Researcher: The target is a MarR family transcriptional regulator from Sphingomonadaceae.

Target sequence: MAAERRARVCRLLIAEREIAGRLIDKIFVSNPLWDILLDIYLAEFEGRLVYQTCLAPGAPPANPHRQSRRLARLGVVERMLDPMDNRRINVRLTPEMRSSFDELMDSLGSLWANE

Starting antibody Fv: VH: QVQLLQGGAGLLKPSETLSLTCAVYGGSIRGYLWSWIRQPPGKGLEWIGEIGLFGKTNYNPSLESRISISVDTSKNQVFLRVRFVTAADTAVYFCSGNDAIESDILLLDIWGQGTMVTVSS VL: DIVMTQSPLSLPVTPGEPASISCRSSQSLLEGDGTSSLVWYLQKPGQAPHLLIYLASNRASGVPGRFSGSGSGTDFTLKISRVEVEDVGVYYCMQSLSIPYTFGQGTKLEIK

Modeller: All the structures and changes in binding discussed here come from prediction, not measurement.

Researcher: Numbering each chain sequentially, what does HC L53I + HC F54L do in CDR-H2?

Modeller: The predicted effect is negative. HC L53 packs against target L74 and shares a backbone hydrogen bond with it, whereas isoleucine only grazes it. HC F54 rests on target E96 and M97, but the smaller leucine makes only glancing contacts. LC E31 and LC T35 also lose bonds to target R66. Side-chain shape seems to matter here, though either mutation could be responsible.

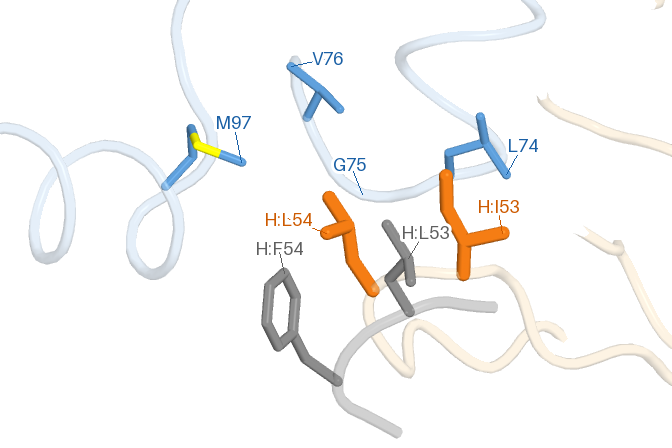
HC L53I + HC F54L by target L74, G75, V76 and M97, with the old binder laid onto the new pose, old side chains gray, new ones orange and target residues blue. These views use one predicted model apiece and draw its polar contacts as dashes; the description keeps to bonds found in a majority of the models.

Researcher: What about HC L53M alone?

Modeller: The modelled interface improves, and this design becomes the baseline. Methionine keeps both the backbone hydrogen bond and the packing with target L74. The contacts don't explain the gain, but a flexible, unbranched side chain may fit this hydrophobic spot more comfortably.

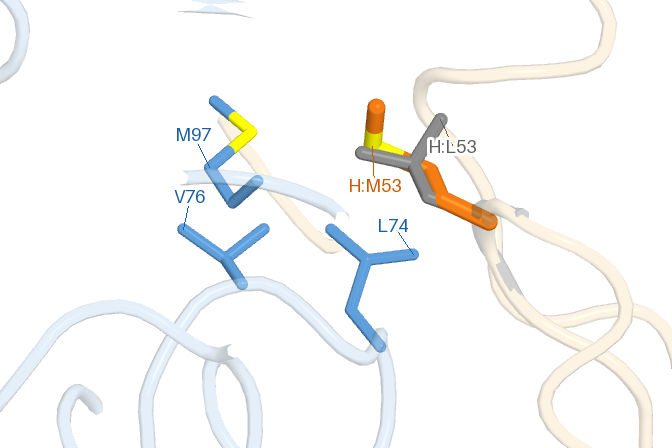
HC L53M with target L74, V76 and M97.

Researcher: How does HC A100S + LC Y101F fare, in CDR-H3 and CDR-L3?

Modeller: It is predicted to be advantageous, and both mutations join the baseline. HC A100 has a backbone hydrogen bond to target R70 and packs on L74, while serine just brushes R70. LC position 101 loses its hydroxyl, trading a hydrogen bond to target R73 for packing against it. HC N58 gains a hydrogen bond to the R73 backbone and LC I99 packs on that arginine, although CDR-H3 loses some packing. A better fit around R73 may outweigh the losses, but neither mutation can be credited alone.

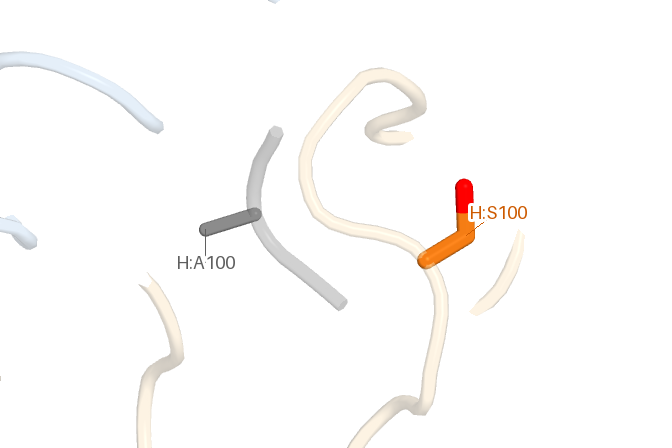
HC A100S, with the old binder laid onto the new pose and no target residue near enough to draw.

Researcher: And HC I101P + HC I105A, both in CDR-H3?

Modeller: The predicted effect is positive, so the baseline takes both. Proline retains the backbone hydrogen bond that HC I101 makes to target R70. HC I105 has no stable contact, and alanine lightly touches target P61 and R66. LC L55 gains packing on P61, while LC E31 loses its salt bridge to R66 and LC I99 its packing on R73. Perhaps a stiffer, less bulky loop seats better.

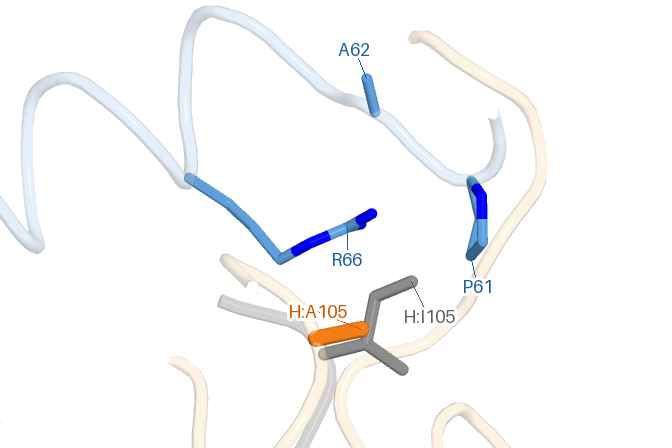
HC I105A with target P61, A62 and R66.

Researcher: What happens with HC F54D + LC L55Y?

Modeller: The modelled interface deteriorates sharply, and no reliable pose emerges. In the baseline, HC F54 covers target E96 and M97, and LC L55, in CDR-L2, lies against P61 and R66. Aspartate would put a negative charge near E96, and tyrosine might crowd P61, but these are only inferences.

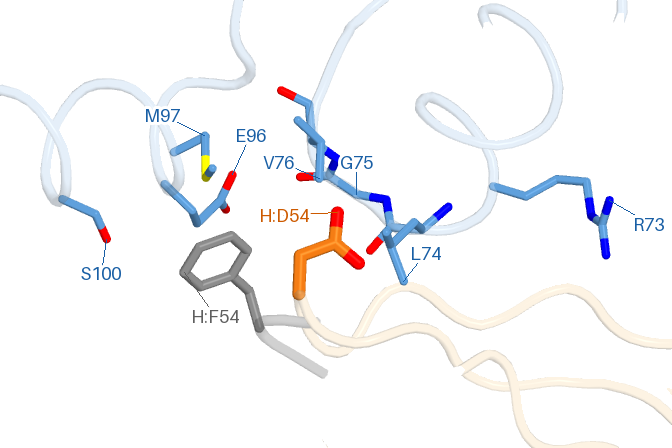
HC F54D laid onto the earlier design's pose, with target residues including L74, E96 and M97.

Researcher: What do you see for HC G31F + HC L107G?

Modeller: The pair is predicted to be very damaging. HC position 31, in CDR-H1, only skims target L74 as either glycine or phenylalanine. Glycine at HC 107, in CDR-H3, gives up leucine's faint contact with R73. Some packing appears elsewhere, but the HC P101 bond to R70 and the LC L55 contact with P61 disappear. Removing one glycine and introducing another may disturb the loop shapes.

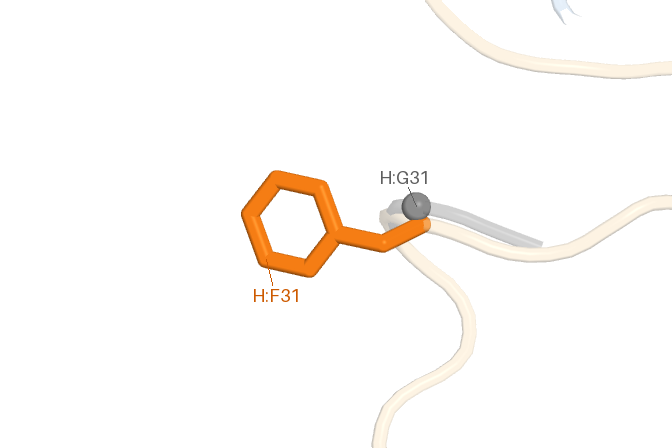
HC G31F, with no target residue near enough to draw.

Researcher: How about HC K56R + LC F101R?

Modeller: The predicted effect is strongly negative, with no dependable placement of the antibody. HC K56 packs against target L74 and G75, and LC F101 against R73. Arginine at LC 101 would face another positive charge, a plausible problem, although the HC mutation may contribute too.

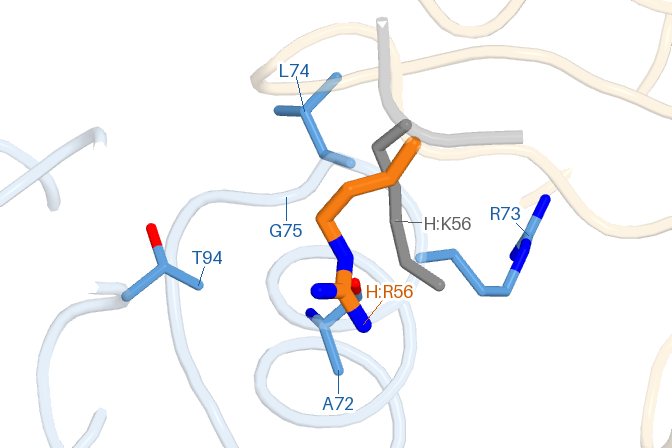
HC K56R laid onto the earlier design's pose, with target residues including R73, L74 and G75.

Researcher: What comes of HC M53L + LC P100L?

Modeller: The modelled interface deteriorates greatly. Leucine at HC 53 keeps methionine's contacts with target L74, and LC position 100 makes no steady contact with either side chain. HC N58 loses its bond to the R73 backbone, though contacts form elsewhere. The reversal undoes an earlier gain, and losing proline may loosen CDR-L3, but the contacts don't explain so large a drop.

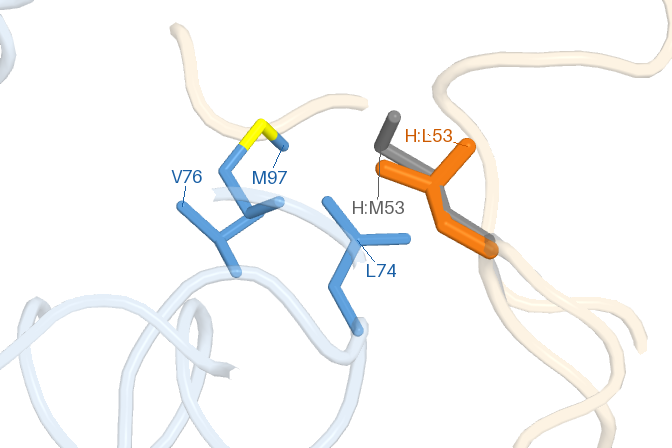
HC M53L with target L74, V76 and M97.

Researcher: And LC I99Y by itself, in CDR-L3?

Modeller: It is predicted to be damaging. Isoleucine hardly reaches target R73, while tyrosine hydrogen-bonds to it. However, HC N58 and HC D104 lose their bonds to the backbones of target R73 and N63, and HC K56 shifts its packing from L74 to R73. The new bond seems to cost more than it brings.

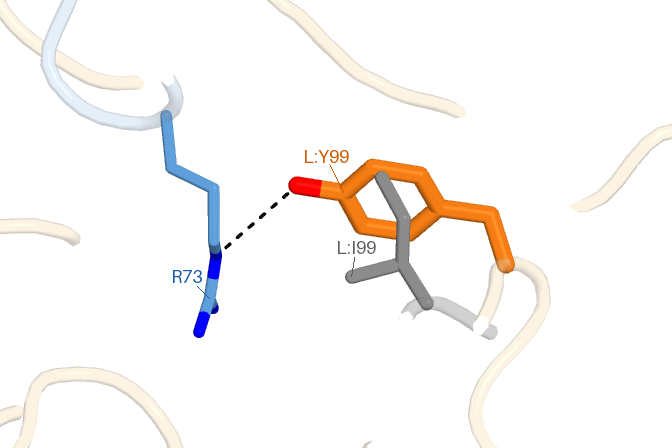
LC I99Y with target R73.

Researcher: What does HC F54G + LC L55Q give?

Modeller: A large negative effect is predicted, and the pose becomes uncertain. Glycine removes the ring that lies on target E96 and M97, while glutamine puts a polar group where leucine meets P61 and R66. Lost hydrophobic packing at either site could account for it.

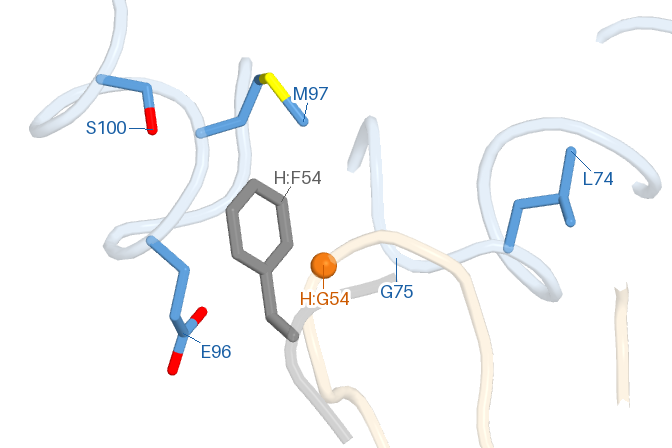
HC F54G with target L74, G75, E96, M97 and S100.

Researcher: What about HC L33Y, in CDR-H1?

Modeller: This single mutation is predicted to be severely damaging. The leucine nestles against target R73 and L74, whereas the tyrosine design has no trustworthy pose. There is probably too little room for the ring and its hydroxyl.

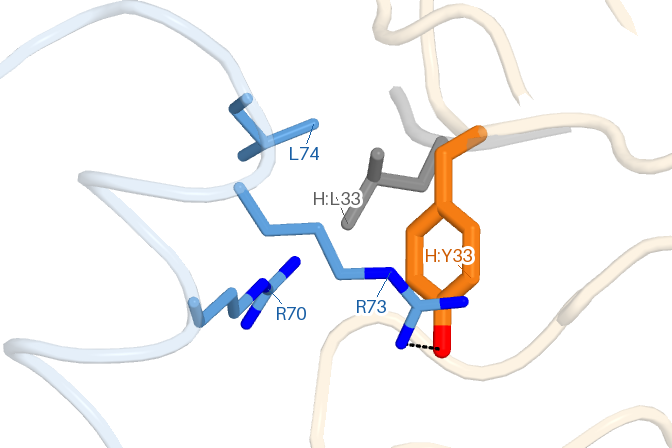
HC L33Y with target R70, R73 and L74.

Researcher: And HC L33F + LC T35V?

Modeller: The modelled interface deteriorates substantially. Phenylalanine still packs on target R73 and L74, but HC M53 loses its backbone bond to L74, and HC F54 moves off E96 toward L74 and V76. In CDR-L1, valine lacks the hydroxyl with which LC T35 bonds to target R66, and only grazes it. Crowding at HC 33 would fit the tyrosine result, though the lost hydrogen bond may also count.

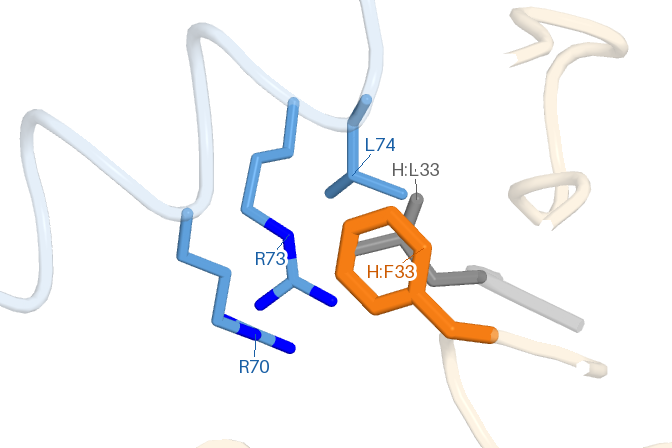
HC L33F with target R70, R73 and L74.

Researcher: How does HC D104L do, in CDR-H3?

Modeller: Its predicted effect is negative. The aspartate forms a salt bridge with target R66, hydrogen-bonds to R66 and the N63 backbone, and packs on A62, R66 and Q67. Leucine keeps only the packing on A62 and Q67, and the HC P101 bond to R70 goes too. LC E31 regains its salt bridge to R66, apparently without making up the loss. This spot seems to suit a carboxylate.

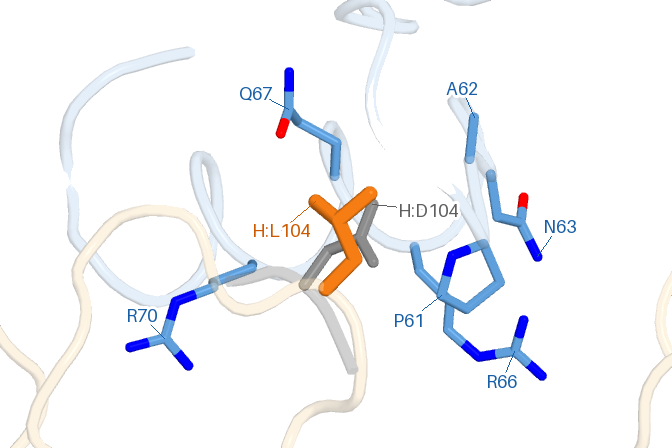
HC D104L with target P61, A62, N63, R66, Q67 and R70.

Researcher: What is the result of LC L55G + LC L97I?

Modeller: They are predicted to be highly damaging together. Glycine loses leucine's packing on target P61 and scarcely meets R66, and LC D33 loses its salt bridge to R66. In CDR-L3, LC position 97 goes from a faint contact with target R69 to a backbone hydrogen bond, and LC S96 gains one as well. The weakened hold around P61 and R66 may outweigh those gains.

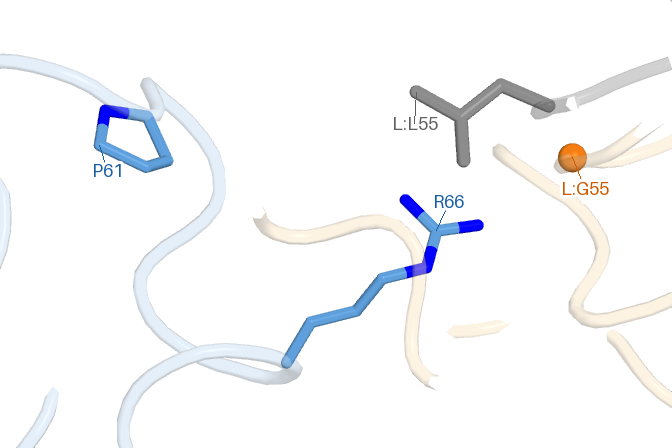
LC L55G with target P61 and R66.

Researcher: And LC L97P alone?

Modeller: The modelled interface deteriorates. Leucine touches target R69 lightly, and proline makes no stable contact. So small a loss explains little, but proline may distort CDR-L3.

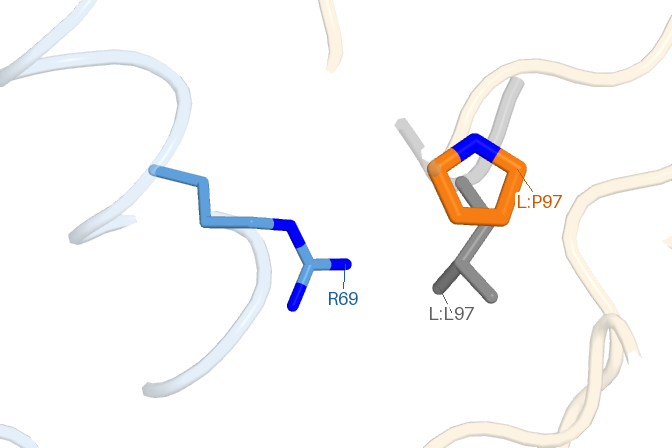
LC L97P with target R69.

Researcher: Which design is best overall?

Modeller: The baseline carrying HC L53M + HC A100S + HC I101P + HC I105A + LC Y101F. Its predicted binding is far better than the starting design's, and its modelled pose is confident.

Final sequence: VH: QVQLLQGGAGLLKPSETLSLTCAVYGGSIRGYLWSWIRQPPGKGLEWIGEIGMFGKTNYNPSLESRISISVDTSKNQVFLRVRFVTAADTAVYFCSGNDSPESDALLLDIWGQGTMVTVSS VL: DIVMTQSPLSLPVTPGEPASISCRSSQSLLEGDGTSSLVWYLQKPGQAPHLLIYLASNRASGVPGRFSGSGSGTDFTLKISRVEVEDVGVYYCMQSLSIPFTFGQGTKLEIK

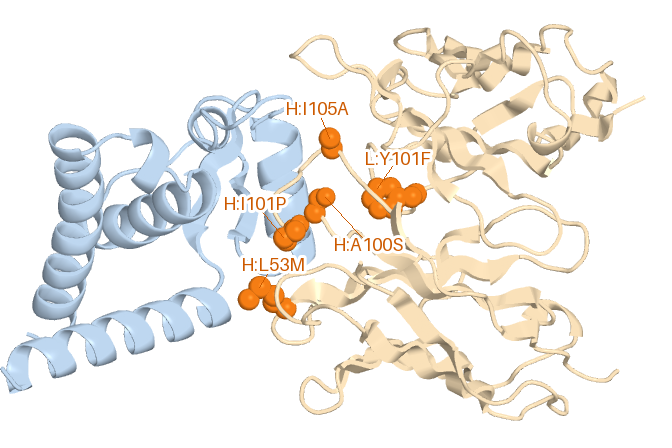
The whole final complex, with the target pale blue, the binder pale orange and side chains that differ from the start as orange spheres.

Researcher: What does this target want from a binder?

Modeller: The predictions favor acidic and polar groups facing its arginine-rich helix. HC D104, LC D33 and LC T35 engage target R66, LC E31 pairs with R69, and HC E50 with R73. Backbone hydrogen bonds link HC P101 to R70, HC N58 to R73 and HC M53 to L74.

Around these, they favor well-fitted hydrophobic side chains: leucine at HC 33 and methionine at HC 53 against target L74, phenylalanine at HC 54 on E96 and M97, phenylalanine at LC 101 on R73, and leucine at LC 55 on P61 and R66. Support for the last three comes only from paired mutations.

They disfavor aromatic bulk at HC 33, a hydrophobic replacement for HC D104, tyrosine at LC 99 and proline at LC 97. Less certainly, they argue against trimming HC F54 or LC L55, or placing positive charge beside target R73.